How can a nanobody grip a strip of hydrocarbon with charges all around it? That was the problem on this DUF2203 domain-containing protein from Planctomycetia. The site was mostly helical, with leucine, isoleucine and alanine lying among acidic and basic side chains, which are costly to bury without partners. The structures and binding effects here were all predicted by a model, and experiments might show something different.

This was the target: MNSPATPNKKYFTPEEANRTLPLVRAIVKDIVSLAGDLDRRRERLESVRKKVSSRRERDRDDPYEEEVRQMEQELKQDDRRLDEYRHELTSLGAELKDEYVGLVDFRSRMEDRDVYLCWKLGEEEIGFWHELEAGVAGRVSLLEESVAGPDSDLEGEPEA

And this was the starting nanobody: QVQLVESGGGLAKPGGSLRLSCVATGTIYLIKLMGWYRQAPGKDRELVAEISLFLKTNYADSVKGRFTISRDDAKNAVYLQMSDLKSEDTAVYYCNISLYIYTGGRTRLYDYWGQGTRVTVSS

Structure prediction before any mutation:
Amino acid sequence: MNSPATPNKKYFTPEEANRTLPLVRAIVKDIVSLAGDLDRRRERLESVRKKVSSRRERDRDDPYEEEVRQMEQELKQDDRRLDEYRHELTSLGAELKDEYVGLVDFRSRMEDRDVYLCWKLGEEEIGFWHELEAGVAGRVSLLEESVAGPDSDLEGEPEA
Amino acid sequence: QVQLVESGGGLAKPGGSLRLSCVATGTIYLIKLMGWYRQAPGKDRELVAEISLFLKTNYADSVKGRFTISRDDAKNAVYLQMSDLKSEDTAVYYCNISLYIYTGGRTRLYDYWGQGTRVTVSS
């Protein structure tokens, strides 16, 4: 069943999506690096918090309490920076689907339905698409779909 | 670090044609918007034409149907094909490029301007 285009949503051709890649790639590389680093630091914070919470009250400055305070502030700063990266990416019309491997979708149309153009950090160009619900596991090469050939033959000439 | 080099201006007769070119050099991630402005003596600078990253164009009413803007991202260049020139088109034409600079984890949008190329339309 055909679905209408979503109003006010940017739809990309593969060429349009490829034009954004120099900047998208740079942002996604930073996202992947920071997201991974934040996960490791959250795990460390939980370990340090367990030590602080298992210690009874102390009469002096506790080096673990200072470490927790410092780690929390640094994590808050970097969480904000990660949100800024996500915003920069969204402002280009790209949709981040996995920040740990750098998976990005661009909304597109094939004939009369919505699909995603799919790109992952490390790929040189937009080479794949998938149905909205299929995700990366269901992605299909654009080269195979481009062999099918479109049948658009309207010229759109003005009538005057 | 980014510099714009304009060319293609000069003298034309009414009804004639000129093609303006502007090439950006330097480290460029992505050019969001490219355009041409003009300034006639004693007047404010005005938009003539602009073209977005996704090839959407916008033209001043006074030039619609006569001027065509295009961009070539491989060369970081923007062109203005001017046809059916009129004496009212006499002005200094300026290239304007808005581009992203990504550094320190932030994307910033900067505008760059060319020095201008003179177009004179007279009989």
């Amino acid at each position: 069943m055909n679905s209408p285009a979503t109003p006010n949503k940017k739809y990309f051709t593969p060429e349009e999506a490829n034009r954004t890649l120099p900047l998208v790639r740079a942002i996604v590389k930073d996202i992947v690096s920071l997201a991974g680093d934040l996960d490791r630091r959250r795990e460390r914070l939980e370990s340090v918090r367990k030590k602080v919470s298992s210690r009874r009250e102390r009469d002096r400055d506790d080096p673990y309490e200072e470490e927790v305070r410092q780690m929390e502030q640094e994590l808050k700063q970097d969480d904000r920076r990660l949100d800024e990266y996500r915003h920069e990416l969204t402002s280009l019309g790209a949709e981040l689907k996995d920040e740990y491997v750098g998976l990005v979708d661009f909304r597109s149309r094939m004939e009369d339905r919505d699909v995603y153009l799919c790109w992952k950090l490390g790929e040189e160009e937009i080479g794949f698409w998938h149905e909205l619900e299929a995700g990366v596991a269901g992605r299909v090469s654009l080269l195979e779909e481009s062999v099918a050939g479109p049948d658009s033959d309207l010229e759109g000439e003005p009538e005057a | 670090q980014v510099q714009l080099v304009e060319s293609g201006g000069g003298l034309a007769k009414p009804g004639g044609s000129l093609r303006l070119s502007c090439v950006a050099t330097g480290t460029i991630y992505l050019i969001k918007l490219m355009g041409w402005y003009r300034q006639a003596p004693g007047k404010d600078r005005e938009l003539v034409a602009e073209i977005s990253l996704f090839l959407k164009t916008n033209y001043a009413d006074s030039v619609k149907g006569r001027f065509t803007i295009s961009r070539d991202d491989a060369k970081n260049a923007v062109y203005l094909q001017m046809s059916d020139l009129k004496s009212e088109d006499t002005a200094v034409y300026y290239c304007n490029i808005s581009l992203y600079i990504y550094t320190g984890g932030r994307t910033r949008l900067y505008d760059y301007w060319g020095q201008g190329t003179r177009v004179t339309v007279s009989s």

Residues were numbered sequentially, without an antibody scheme. In the binder's CDR1, Tyr29 lay on target Ala26, and Leu30 on Thr20 and Leu23. In CDR2, Phe54 covered target Lys10, Phe12, Glu16 and Thr20, while Leu53 and Leu55 leaned on target Arg19, which formed a salt bridge with framework Asp73. CDR3 reached the target's Leu23, Ala26 and Ile27, and its acids Asp30, Glu84 and Glu88.

The first variant carried Gly105Phe in CDR3, where the glycine had only grazed target Asp30 and Tyr85. The edit was predicted to improve binding, and this design became the current lead. The new ring rested against Tyr85, which also gained a hydrogen bond to the backbone of binder Gly104. Phenylalanine probably supplied a packing surface that glycine lacked.

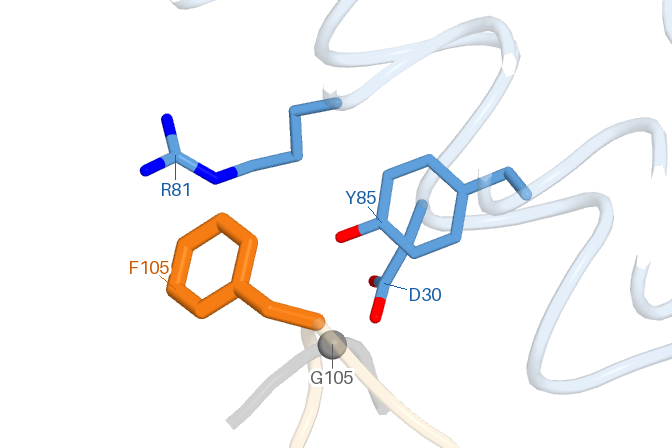
Gly105Phe is shown near target Asp30, Arg81 and Tyr85, with the old residue gray, the new one orange and the target's residues blue. Each close-up shows one of several predicted models, with close polar atoms joined by dashes; the text counts only contacts that most of the models share.

Phe105Arg then exchanged that ring on target Tyr85 for a positive charge. It scored far below the current lead. The model could not place the binder reliably, so there were no contacts to interpret, though repulsion from nearby target Arg81 was one possible cause.

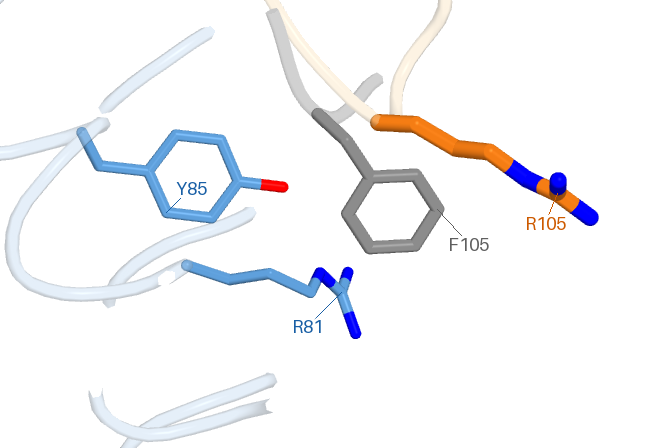
Phe105Arg appears beside target Arg81 and Tyr85.

In CDR1, Leu30Tyr replaced the leucine lying against target Thr20 and Leu23. This was expected to hurt badly. No dependable binding arrangement emerged, perhaps because a long, rigid ring did not fit where leucine had.

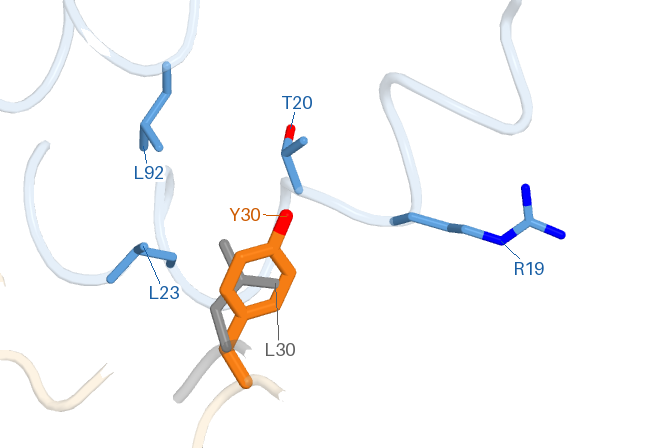
Leu30Tyr is drawn with target Arg19, Thr20, Leu23 and Leu92.

Tyr100Ser changed a CDR3 residue that touched target Leu23 and Leu92. It was predicted to be very harmful, and the binder's position became uncertain. Serine was probably too small and polar to cover those leucines.

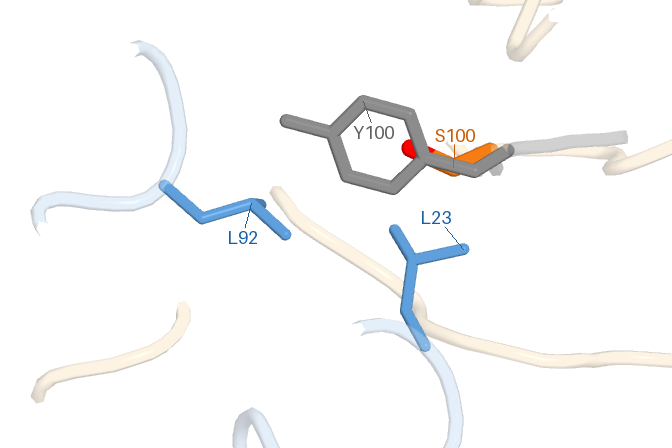
Target Leu23 and Leu92 accompany Tyr100Ser.

The next variant paired Gly104Lys with Phe105Leu. Both old residues met target Tyr85, the glycine by a backbone hydrogen bond and the phenylalanine by packing. The pair scored about level with the current lead and was not kept. The binder sat differently, with neither new residue in steady contact, so the tie did not show that leucine could do the ring's job.

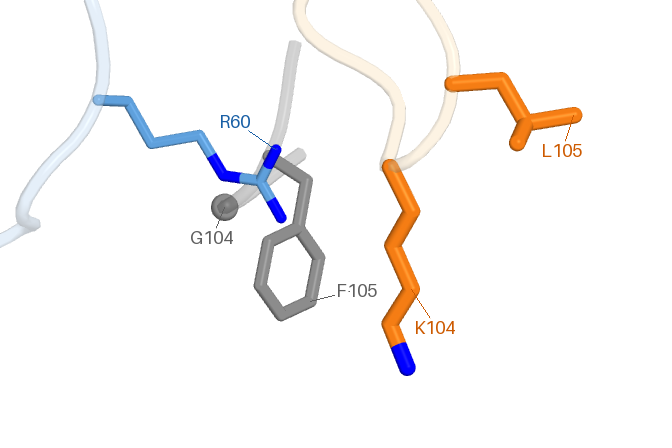
Gly104Lys and Phe105Leu appear with target Arg60, the old binder overlaid on the new pose.

Thr107His altered a CDR3 threonine that, in the current lead, only brushed target Leu23, Ile27 and Glu88. The edit was predicted to impair binding. Histidine did press against Leu23 and hydrogen bond to Glu88, but binder Tyr102 lost its packing with target Tyr85. That loss may have outweighed the local gains.

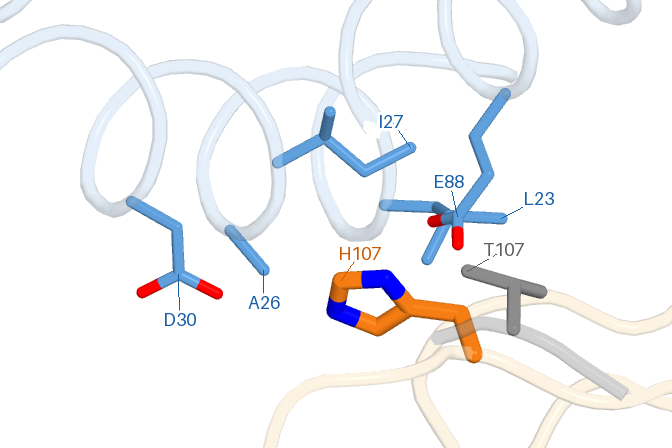
Thr107His is shown among target Leu23, Ala26, Ile27, Asp30 and Glu88.

Gly104Tyr and Phe105Tyr together replaced the glycine bonded to target Tyr85 and the ring resting on it. They were predicted to be harmless but no improvement, and the current lead stayed. Again the binder adopted another pose, in which neither tyrosine held a lasting contact, leaving the tie unexplained.

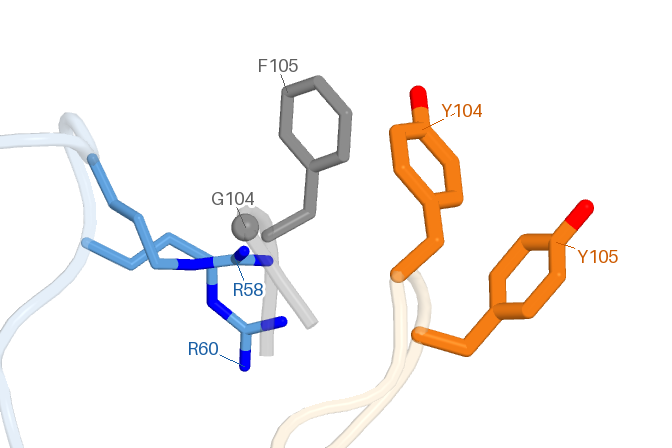
Gly104Tyr and Phe105Tyr appear with target Arg58 and Arg60, the old binder overlaid on the new pose.

Tyr102His came with Gly104Trp. The tyrosine had spanned target Leu23, Ala26, Ile27, Asp30 and Tyr85 and hydrogen bonded to Asp30, while the glycine backbone bonded to Tyr85. This variant scored far below the current lead and gave no trustworthy pose. A smaller ring at 102, added bulk at 104, or both could have been responsible.

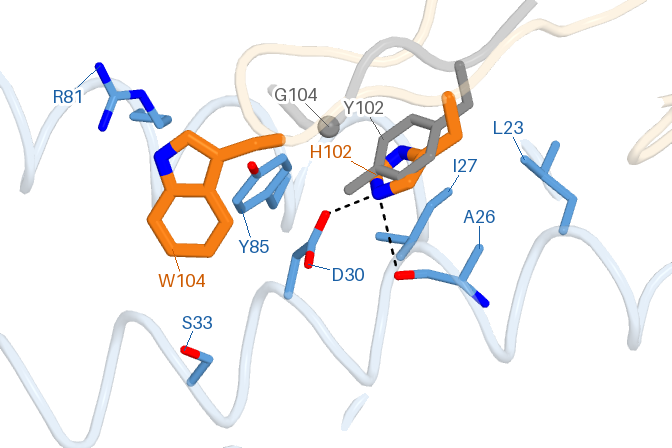
Tyr102His and Gly104Trp are drawn with target residues including Leu23, Ile27, Asp30 and Tyr85.

Leu30Thr and Leu55His replaced one leucine on target Thr20 and Leu23 and another on target Arg19. Together they were expected to hurt severely. The model settled on no clear complex. Both edits traded hydrocarbon for polarity, a plausible cost, but their effects could not be separated.

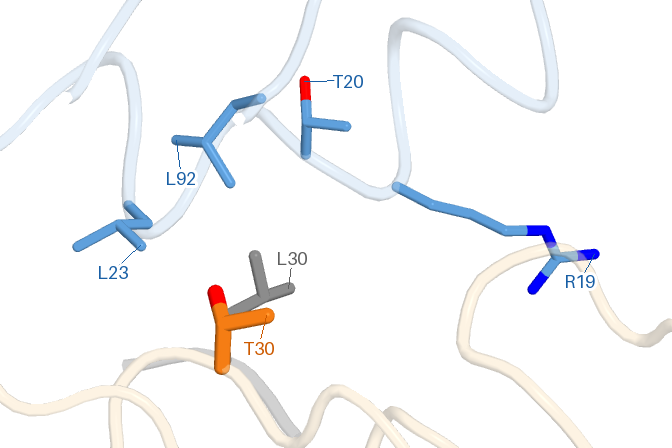
Leu30Thr is overlaid on the earlier pose, near target Arg19, Thr20, Leu23 and Leu92.

Another variant combined Leu55Arg and Gly104Leu, at the leucine against target Arg19 and the glycine bonded to target Tyr85. It was predicted to impair binding greatly, and its placement was unreliable. Setting arginine beside arginine may have caused repulsion, although losing glycine's flexibility could also have mattered.

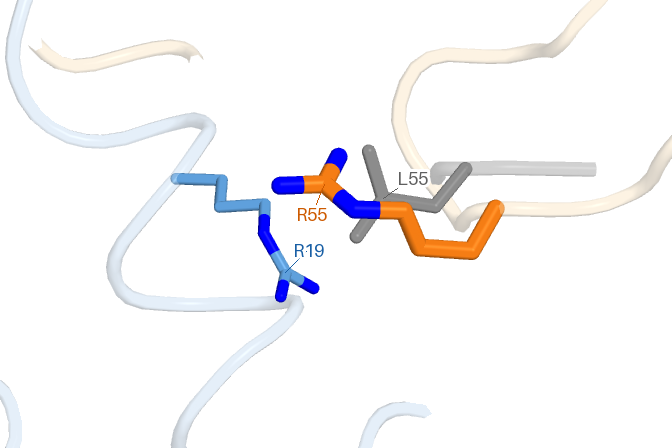
Leu55Arg is shown next to target Arg19.

Leu30Arg with Gly104His changed the leucine on target Thr20 and Leu23, along with the same Tyr85-bonded glycine. The combination was predicted to be very harmful. With no convincing structure, burial of a charge against Leu23 was only a candidate explanation, and the histidine could have contributed.

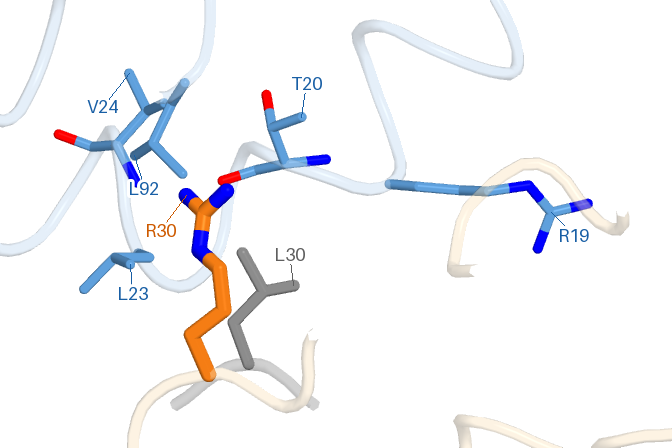
Leu30Arg is overlaid on the earlier pose, among target Arg19, Thr20, Leu23, Val24 and Leu92.

Tyr102Arg, on its own, replaced the ring that stretched across target Leu23, Ala26, Ile27 and Tyr85 and hydrogen bonded to Asp30. It scored above the current lead and took its place. Arginine still lay along Leu23, Ala26 and Ile27, and now formed a salt bridge with Asp30. Binder Thr107 gained packing with Leu23 and a backbone hydrogen bond to target Glu88, while binder Gly104 lost its bond to Tyr85. Arginine likely suited this spot because its hydrocarbon stem could cover the nonpolar patch while its tip reached the acid.

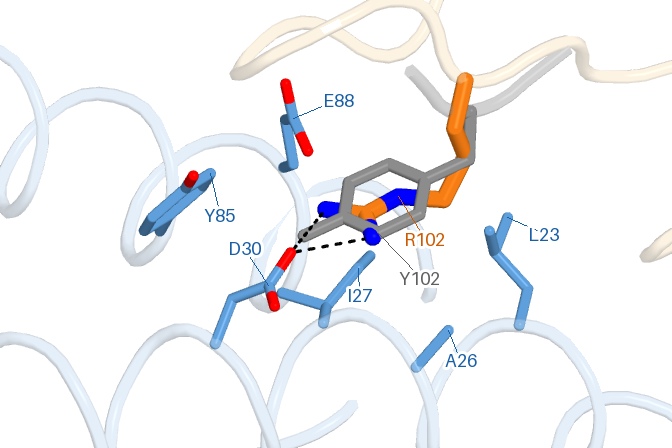
Tyr102Arg appears with target Leu23, Ala26, Ile27, Asp30, Tyr85 and Glu88.

From there, Leu30Arg and Arg102Lys replaced the leucine on target Thr20 and Leu23 and the arginine paired with target Asp30. The variant scored far below the current lead, and the binder could not be positioned with confidence. Leu30Arg had already figured in a large drop, so this said little about lysine itself.

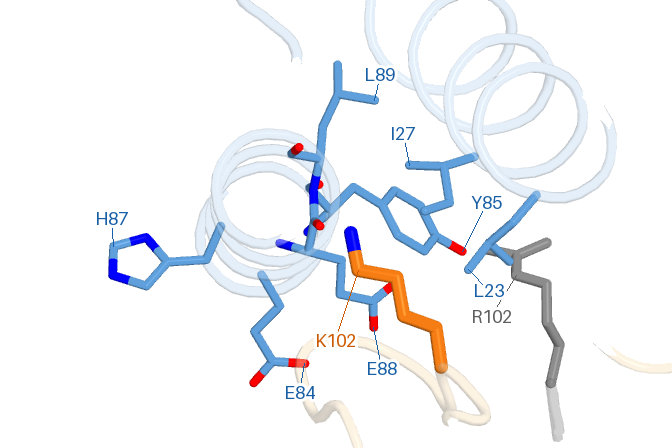
Arg102Lys is overlaid on the earlier pose, near target residues including Leu23, Ile27, Tyr85 and Glu88.

Gly104Ser was then combined with Thr107Tyr. The glycine by now had no stable partner, while the threonine touched target Leu23 and hydrogen bonded to Glu88. The pair was predicted to be helpful, and both edits entered the current lead. Tyr107 spread over target Leu23, Ala26, Ile27, Tyr85 and Glu88, hydrogen bonding to Asp30 and the backbone of Ala26. Binder Arg102 gave up the nonpolar patch, and both it and the backbone of binder Phe105 gained hydrogen bonds to Tyr85. Ser104 made no steady contact, which suggested that the tyrosine mattered more, but neither edit was tested alone.

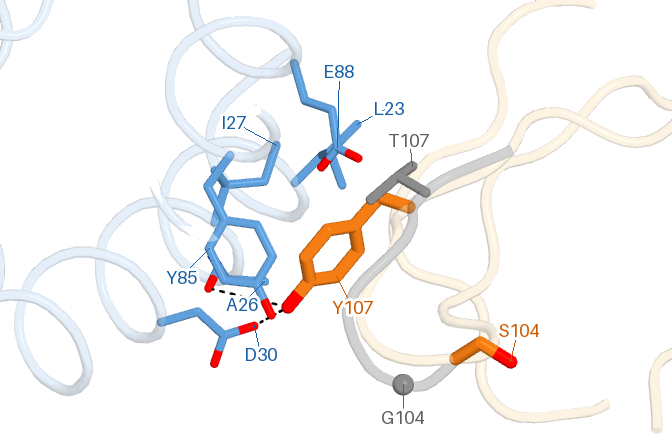
Gly104Ser and Thr107Tyr are shown with target Leu23, Ala26, Ile27, Asp30, Tyr85 and Glu88.

Back in CDR1, Tyr29Met replaced a ring resting on target Leu23 and Ala26. It was expected neither to help nor to hurt appreciably, and was not retained. Methionine only skimmed those residues and target Pro22. Binder Leu30 also lost its packing with target Thr20, and binder Arg102 its bond to Tyr85. The contacts did not explain why these losses cost so little.

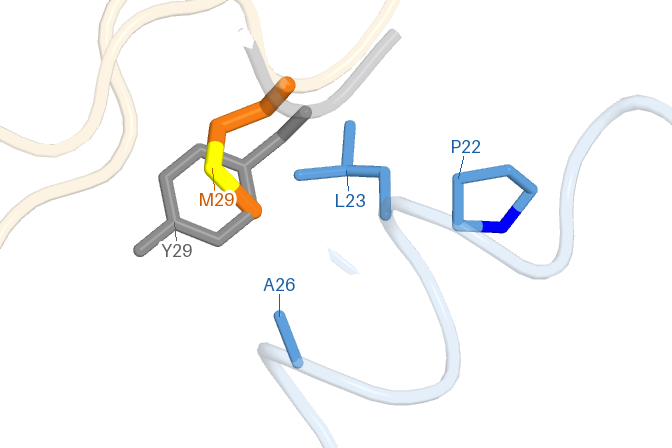
Tyr29Met is drawn beside target Pro22, Leu23 and Ala26.

Thr103Pro changed a CDR3 residue with no persistent target contact. It was predicted to be harmless, with no real gain, so the current lead stood. Proline found no partner either, and the loop apparently tolerated its stiffer backbone.

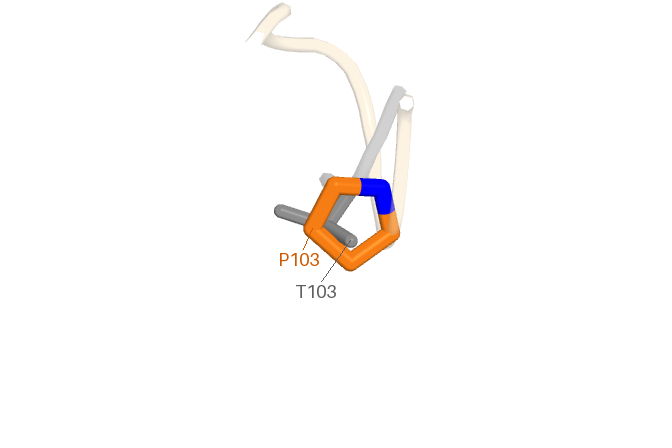
Thr103Pro is shown with no target residue close enough to draw.

Arg102His replaced the arginine that bridged to target Asp30 and hydrogen bonded to Tyr85. It was predicted to impair binding severely. Histidine had no steady contact, binder Phe105 lost its backbone bond to Tyr85, and binder Arg106 lost its salt bridge to target Glu84. A close approach between binder Arg71 and target Arg19 also disappeared, but that relief evidently did not compensate. Short and mostly neutral, histidine probably could not anchor the loop to Asp30.

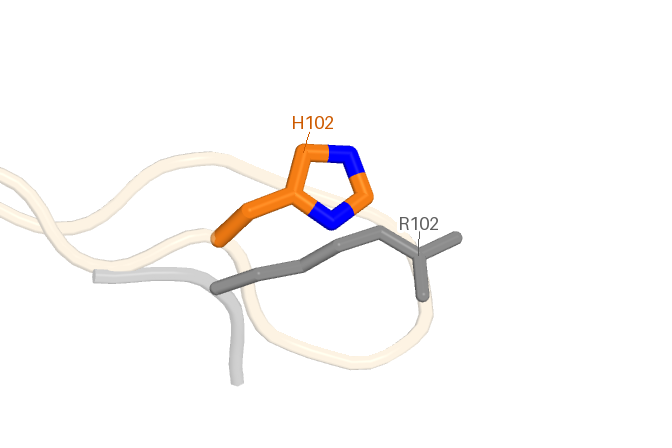
Arg102His is shown with the old binder overlaid on the new pose and no target residue within drawing range.

The best design overall therefore carried Tyr102Arg, Gly104Ser, Gly105Phe and Thr107Tyr, all in CDR3. It scored far above the start, with moderate confidence in its predicted interface.

This was its sequence: QVQLVESGGGLAKPGGSLRLSCVATGTIYLIKLMGWYRQAPGKDRELVAEISLFLKTNYADSVKGRFTISRDDAKNAVYLQMSDLKSEDTAVYYCNISLYIRTSFRYRLYDYWGQGTRVTVSS

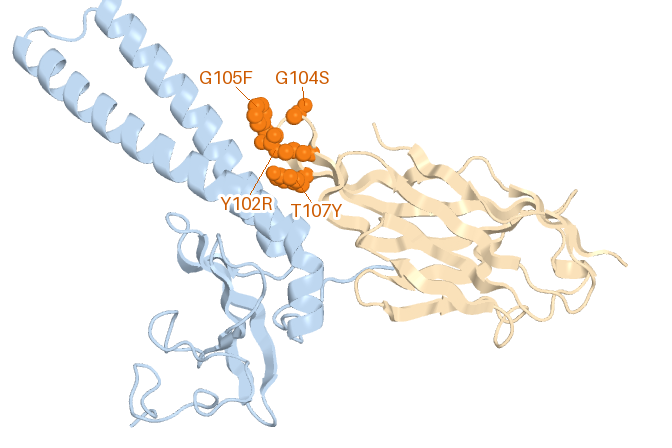
The final complex is shown with the target pale blue, the binder pale orange and the side chains that differ from the start as orange spheres.

In the end, the predictions favored covering the target's nonpolar strip while pairing with the charges around it. The cover came from binder Leu30 and Tyr100 on target Leu23, and from Tyr107, introduced alongside Ser104, across Leu23, Ala26 and Ile27. At the edges, they favored arginine at binder position 102 for target Asp30 and phenylalanine at 105 near target Arg81 and Tyr85. Binder Arg106 paired with target Glu84, Phe54 lay on target Lys10, Glu16 and Thr20, and Leu53, Leu55 and Asp73 surrounded target Arg19, though none of these was edited alone. Binder positions 29 and 103 each tolerated a substitution. The predictions disfavored tyrosine at 30, serine at 100, histidine at 102 or 107 and arginine at 105, as well as every combination that made Leu30 or Leu55 polar or charged.